# Mutating a minibinder against an AbiEii/AbiGii family toxin

The target is a nucleotidyl transferase AbiEii/AbiGii toxin family protein from Chromatiaceae.

Target sequence: MRLDDSLNEPVGETDLFALEAGSVIRTDSLVELVAEKLWALLQQEVRNRIRRQDIYDLHYLLSDHPLRDDPPIRARILERLVAKARARDLAVGPDAMGNPEIIRRSRAEYNNLASEIEGDLPDFDAVYGFVEAFYRSLPWEQG

Starting minibinder sequence: GLLEYIEYLARHDPKKLYEFIKSEVDKMSANEIADSLVVVKETQNDYDIDDEYVDQADGILMRGFRRKQ

This is the structural model for those sequences.
């Protein structure tokens, strides 16, 4: 029997969060963007893609975000990521970003982003290390 | 509404989504862009389609989002 998607977790109140400089992004959108971009990075080999923009974007979204260290937000990100993997009968774990092929594809063409941003493109190893540390810090052991 | 239309285009006509987004980003708020990014990225991760136009749409939206921060 196929279960329908009505088994969604209780939907919390949509929060509007004011980013530095007065911009606002809803909390649900942040959770989904981070989870989707992490998933895209992990799927680069299976989908035969180079997703260097997603590693840059994750660093951009999380670097100074006050909710980065918020335990409920981090748990929701992990829940979304695990759900994406389970929908495809795959498992994900805290060490996935240490996979050399994921690193190689994330690094490929990273320097091309310089033409798409204003200001200096941050060093790849610093960006990747930051995102991998965030990924590994998600509450994997809460299971 | 607008988010439903973006979701529809992302799932069914990514090339039209690209053209639509390119023409509209300057008119959108940061929150509207973020909602559109979620729809495009979900479609990109869920559909087996030619990713070139979806990748471009994601890039245009993300550049617009960065400019509004």

All structures and binding outcomes here are predicted by computer, and none is measured.

## Helix 3 and the loop that follows it

The first candidate carries the binder mutation Ile49→Ser, and its predicted binding falls far behind that of the starting design, which stays on as the template (the best design so far). Ile49 lies in a loop and makes no lasting contact with the target, yet with serine there the model cannot place the binder reliably. The contacts do not explain this, though the hydrophobic side chain may support the binder's own fold.

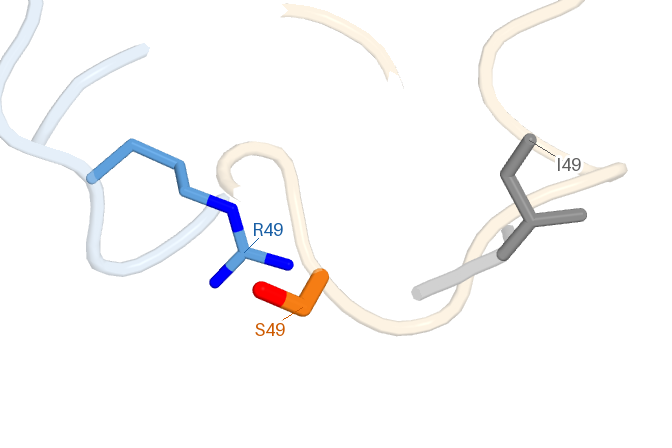
Ile49→Ser overlaid on the template's pose near target Arg49, with the old side chain in gray, the new one in orange and the target in blue. Dashes in these pictures mark polar contacts in a single prediction; the text follows the consensus of the predictions, so the two can differ.

With Asn45→Gln in helix 3, modelled binding suffers. Asn45 hydrogen-bonds to the backbone and side chain of target Glu36 and to target Arg47, while resting against target Trp39. Glutamine lies against the target's Trp39, Ala40 and Arg47 but loses the bonds to Glu36. Its extra methylene probably carries the amide past the spot where those bonds can form.

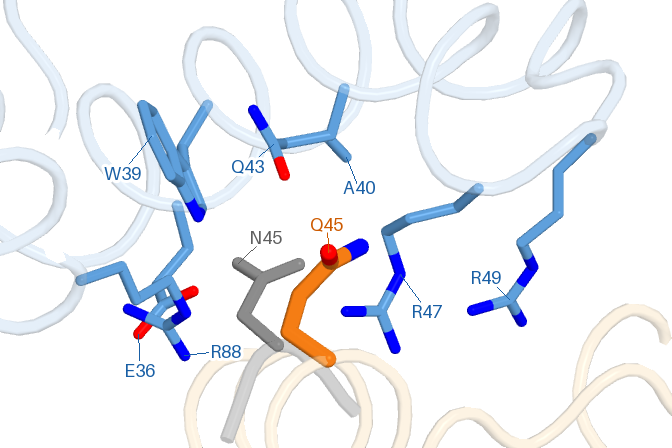
Asn45→Gln among target Glu36, Trp39, Ala40, Arg47 and Arg88.

Gln44→Asp amounts to a predicted setback. In helix 3, Gln44 hydrogen-bonds to target Arg51 and, through its backbone, to target Arg47. Aspartate keeps the backbone bond and trades Arg51 for a salt bridge with target Arg49. The binder also shifts, and its Glu42 and Asn45 each give up some contact with target Glu36, which may cost more than the new bridge repays.

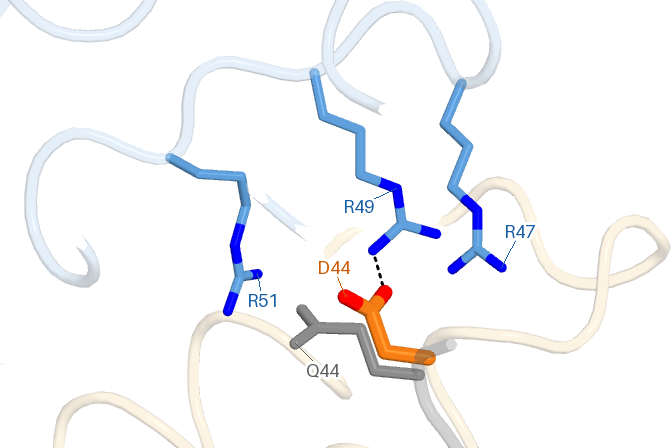
Gln44→Asp with target Arg47, Arg49 and Arg51.

According to the model, Gln44→Glu likely diminishes binding severely. Glutamate has nearly the shape of glutamine, but it is negatively charged and its side chain cannot donate a hydrogen bond. No trustworthy complex emerges, so there are no new contacts to inspect. Taken with the aspartate result, this suggests that position 44 tolerates an acid poorly despite the target arginines nearby.

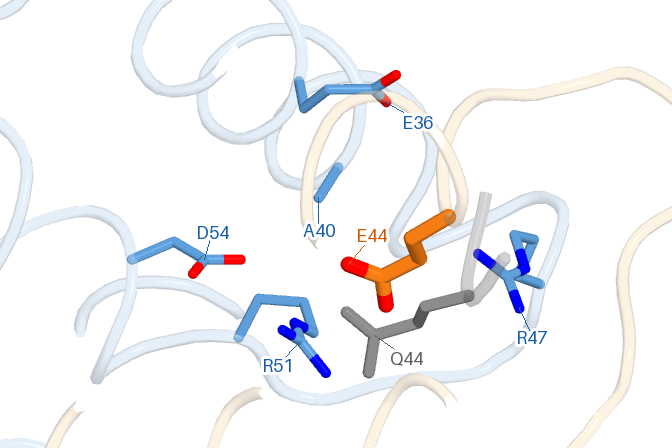
Gln44→Glu overlaid on the template's pose, with target Glu36, Arg47, Arg51 and Asp54.

Computed binding by the Leu37→Arg candidate trails that of the template by a wide margin. Leu37, in helix 3, makes a hydrophobic contact with target Leu33, whereas the arginine candidate finds no dependable position on the target. A long, charged side chain is presumably a poor partner for that nonpolar surface.

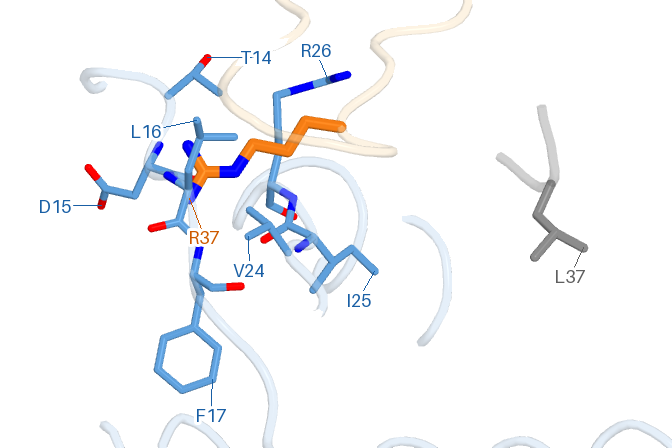
Leu37→Arg overlaid on the template's pose, with target Leu16, Phe17, Val24, Ile25 and Arg26.

As for Asp51→Gly, predicted binding suffers badly. From the loop, Asp51 forms salt bridges with target Arg47 and Arg49, and with glycine the binder's placement becomes uncertain. Glycine both removes the charge and loosens the backbone, and either effect could be responsible.

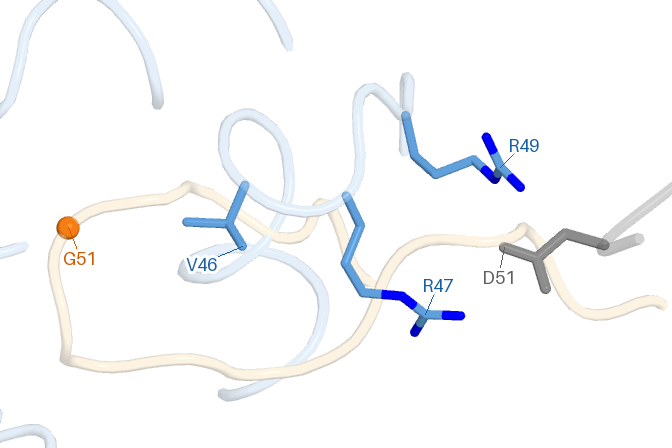
Asp51→Gly overlaid on the template's pose, with target Val46, Arg47 and Arg49.

Glu42→Gln is a large predicted improvement, and this candidate becomes the template. Glu42 in helix 3 holds its negative charge close to target Glu32 and Glu36. Glutamine still lies against Glu36 and now hydrogen-bonds to Glu32, so the likely benefit is that a repulsion becomes an attraction with little change in size. Elsewhere, binder Asp48 settles against target Arg47, and binder Gln44 loses its hydrogen bonds to target Arg47 and Arg51, which suggests that those bonds are dispensable.

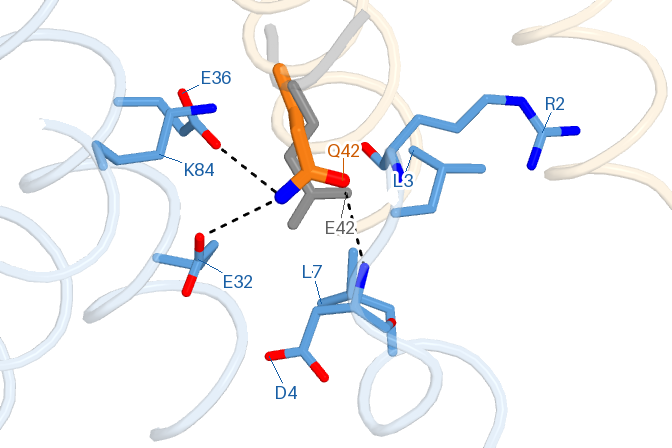
Glu42→Gln with target Glu32, Glu36 and Lys84.

The model indicates that Asn45→Trp likely weakens binding greatly. The indole touches target Trp39, Gln43, Arg47 and Arg88, but the asparagine's hydrogen bonds to target Glu36 disappear. The binder moves, and its Asp48 no longer rests against target Arg47. As with glutamine, a larger residue gives up Glu36 and fares worse, so a precise polar fit seems to matter more here than bulk.

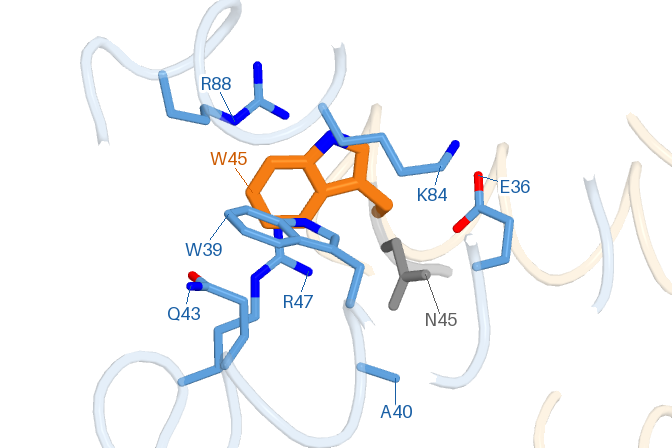
Asn45→Trp among target Glu36, Trp39, Gln43, Arg47 and Arg88.

## Helix 4

Predicted binding by the Phe65→Asp candidate falls far short of the template's. Phe65 sits in a hydrophobic patch formed by target Leu19, Ile25, Tyr60 and Leu61. With aspartate, the model reaches no convincing bound arrangement. A small carboxylate would cover little of this patch and would be costly to strip of water, which plausibly accounts for the loss.

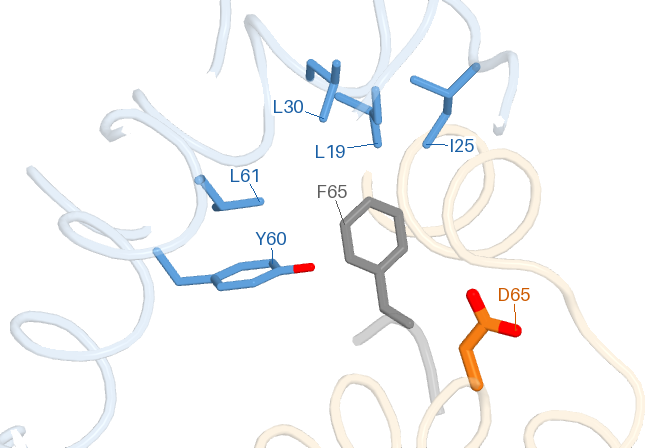
Phe65→Asp overlaid on the template's pose, with target Leu19, Ile25, Tyr60 and Leu61.

With Arg67→Ser, computed binding is essentially unaffected, and the template stays. Arg67 only grazes target Glu118, and serine makes no persistent contact. Opposite charges that meet so loosely appear to contribute little.

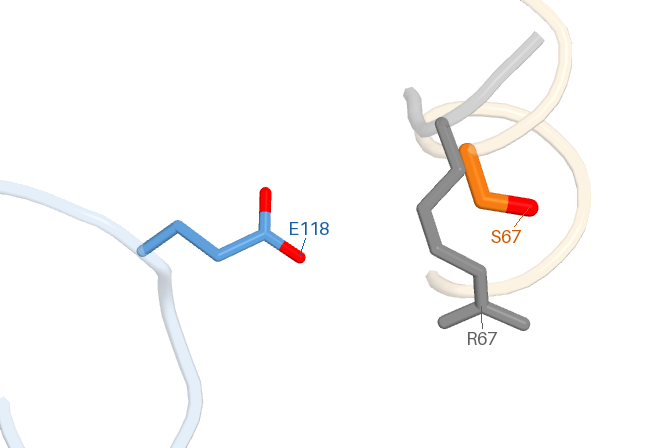
Arg67→Ser with target Glu118.

## Around the target's arginines, and the binder's C-terminus

Gln44→Glu, now made on the template containing Gln42, is a large predicted setback. Here binder Gln44 merely brushes target Arg47 and Arg51, yet glutamate again leaves the complex unresolved. With so little contact to lose, the added charge is the likelier cause. It may be repelled by the target's nearby acids or the binder's own, but the contacts do not settle this.

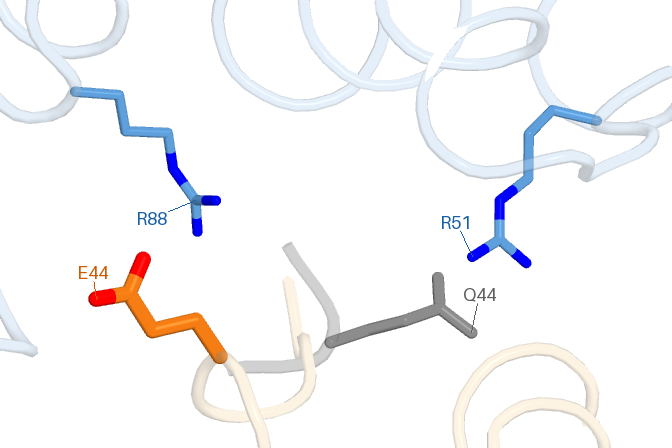
Gln44→Glu overlaid on the template's pose, with target Arg51 and Arg88.

By the model's account, Asp50→Glu likely has no real effect on binding, and it is not kept. Either acid at this loop position leans on target Arg49 and forms a salt bridge with it, the flexible arginine presumably accommodating the extra length. A new contact between binder Lys41 and target Lys37 brings no evident gain.

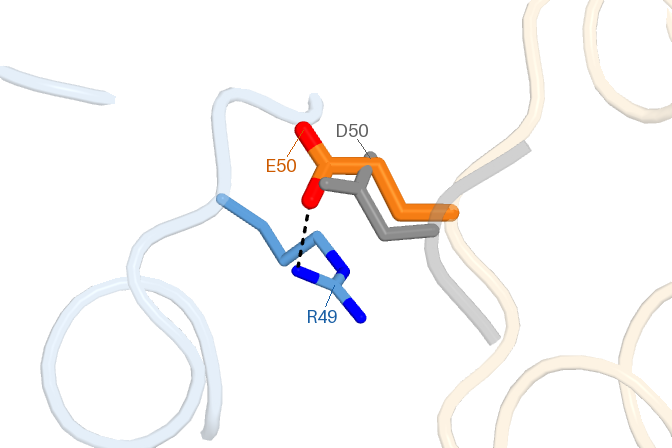
Asp50→Glu with target Arg49.

Modelled binding by the Gln69→Arg candidate resembles that of the template, which is retained. Gln69, the binder's last residue, touches target Leu19 and Tyr60. Arginine leaves Leu19, stays against Tyr60 and adds a hydrogen bond to it, while the binder shifts and the backbone of its Asp48 bonds to target Arg49. A hydrogen bond at a chain end, which is often mobile and exposed to water, may be worth little.

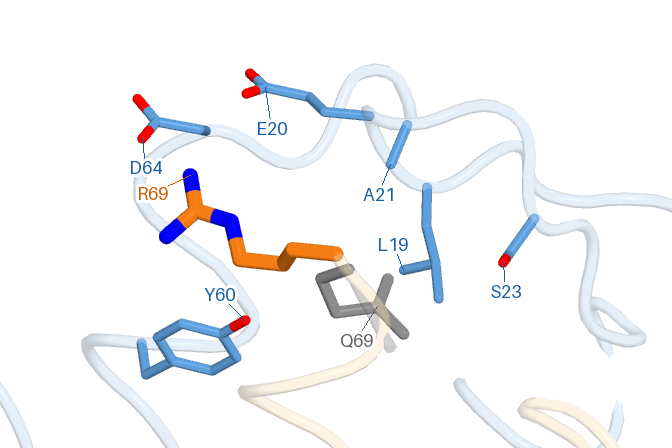
Gln69→Arg with target Leu19, Glu20, Tyr60 and Asp64.

In the case of Asp48→Ser, predicted binding declines. Asp48 in the loop lies against target Arg47 and forms a salt bridge with it. Serine offers a neutral hydrogen bond instead, along with a backbone bond to target Arg49. Binder Asp50 also loses its hold on Arg49, while binder Leu3 gains a contact with the target's own Leu3. Weaker charge pairing along the loop is a reasonable explanation.

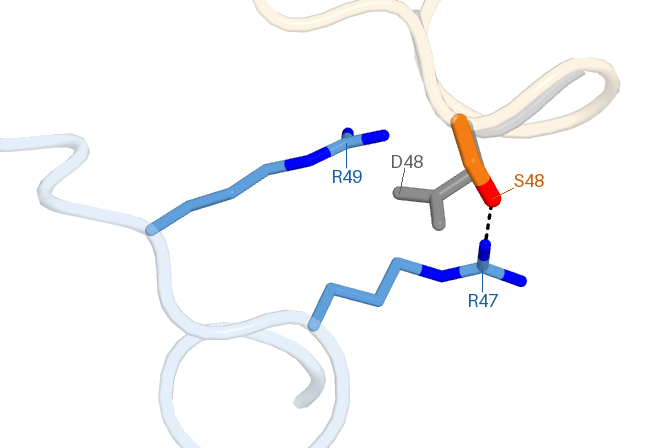
Asp48→Ser with target Arg47 and Arg49.

## The first turns of helix 3, and the acidic loop

Ala34→Leu is a predicted improvement and joins Gln42 in the template. The small Ala34 reaches only target Ile25, whereas leucine fits against Ser29, Leu30 and Leu33 on a target helix. The binder shifts, so that its Asn31 gains a hydrogen bond to the backbone of target Val24, its Lys41 meets target Lys37, and its Phe65 leaves target Tyr60. The gain probably comes from burying more nonpolar surface, although the repositioning may contribute.

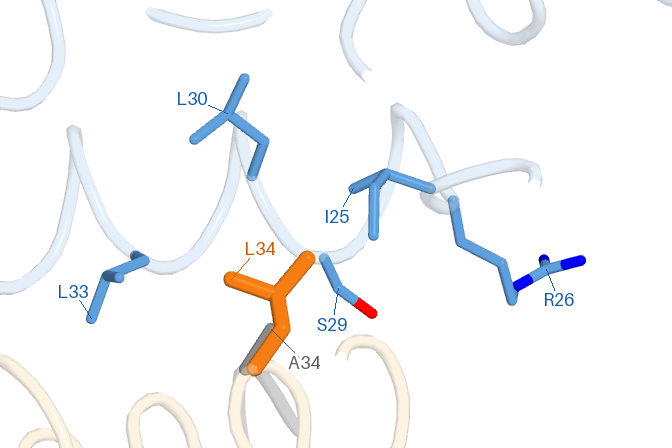
Ala34→Leu with target Ile25, Ser29, Leu30 and Leu33.

The model suggests that Asn31→Asp leaves binding about the same, so the template is unchanged. Asn31, early in helix 3, hydrogen-bonds to the backbone of target Val24 and Arg26 and touches target Ile25. Aspartate retains only a glancing contact with Arg26. The contacts do not explain why this costs so little, and they show that a well-connected residue need not be an essential one.

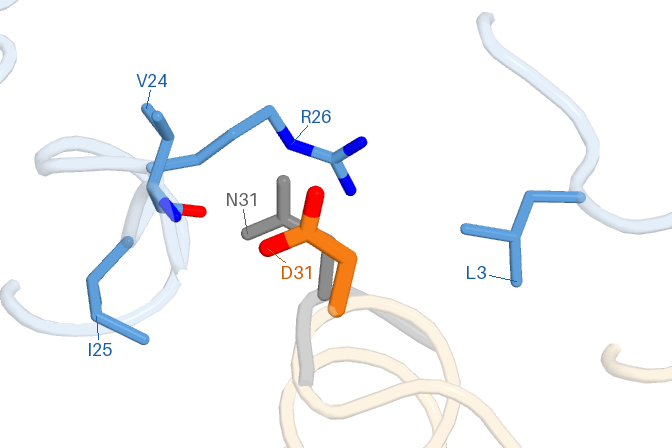
Asn31→Asp with target Val24, Ile25 and Arg26.

Expected binding by the Asp50→Asn candidate is close to that of the template, and the mutation is not carried forward. Asparagine stays against target Arg49 but cannot form the salt bridge. Since glutamate is also tolerated, neither exact length nor charge seems critical at this loop position, in contrast to the sensitivity seen at binder positions 48 and 51.

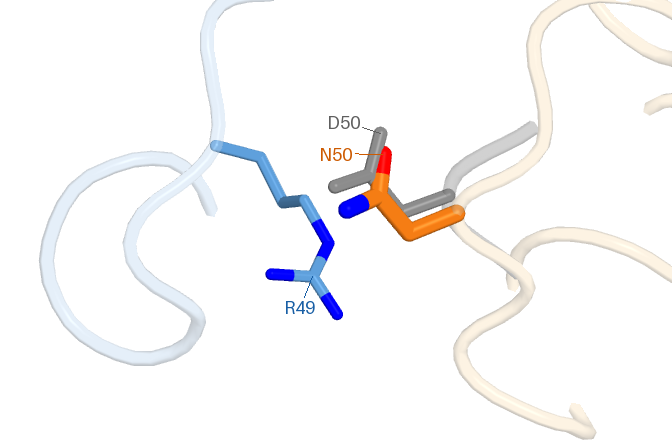
Asp50→Asn with target Arg49.

With Val38→Ser, computed binding suffers. Val38 in helix 3 nestles against target Ser29, Glu32 and Leu33, and serine replaces that packing with a hydrogen bond to the backbone of Ser29. Binder Glu52 gains a salt bridge with target Arg52 and binder Phe65 returns to target Tyr60, but these do not make up the difference. The branched, nonpolar side chain appears to be worth more here than a hydroxyl.

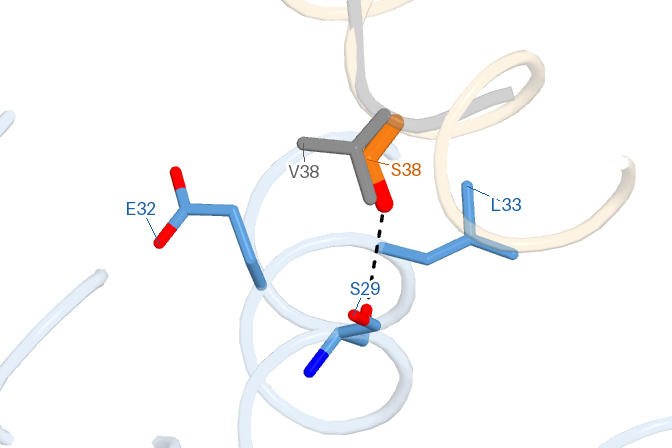
Val38→Ser with target Ser29, Glu32 and Leu33.

## The interface as a whole

The best design overall carries Glu42→Gln and Ala34→Leu. Its predicted binding is far better than that of the starting design, and its interface is modelled with confidence.

Final minibinder sequence: GLLEYIEYLARHDPKKLYEFIKSEVDKMSANEILDSLVVVKQTQNDYDIDDEYVDQADGILMRGFRRKQ

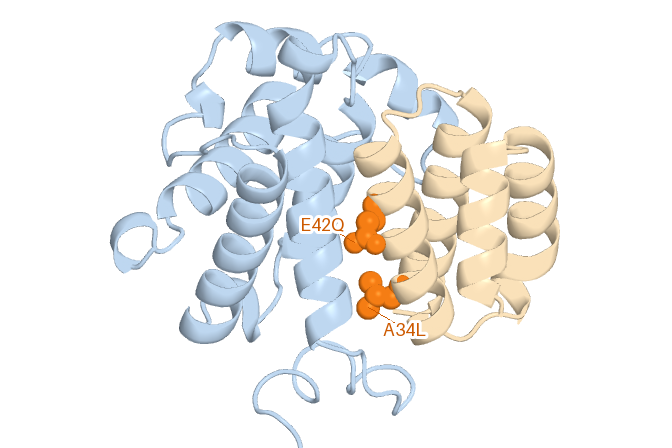
The whole final complex, with the target in pale blue, the binder in pale orange and the mutated side chains Leu34 and Gln42 as orange spheres.

The predictions favor a binder whose helix 3 changes character along its length. Around target Leu30 and Leu33 it should be hydrophobic, with leucine at binder positions 34 and 37 and valine at 38. Opposite target Glu32 and Glu36 it should present neutral amides that can donate hydrogen bonds, with glutamine at 42 and the shorter asparagine at 45. At position 44, glutamine is preferred to either acid.

Beyond that helix, the predictions favor keeping binder Asp48 and Asp51 near target Arg47 and Arg49, although Asp51 shows no direct contact in the final complex. They also favor keeping binder Ile49, perhaps for the fold, and a large hydrophobic residue such as Phe65 against target Leu61. Binder positions 31, 50, 67 and 69 accept the substitutions tried with little predicted change.

The predictions argue against an acid at binder position 42, 44 or 65, arginine at 37, a larger residue at 45, serine at 38, 48 or 49, and glycine at 51. An extra hydrogen bond or salt bridge is no guarantee of progress. The modelled gains here accompany removing a like charge from beside the target's glutamates and covering more of its hydrophobic surface.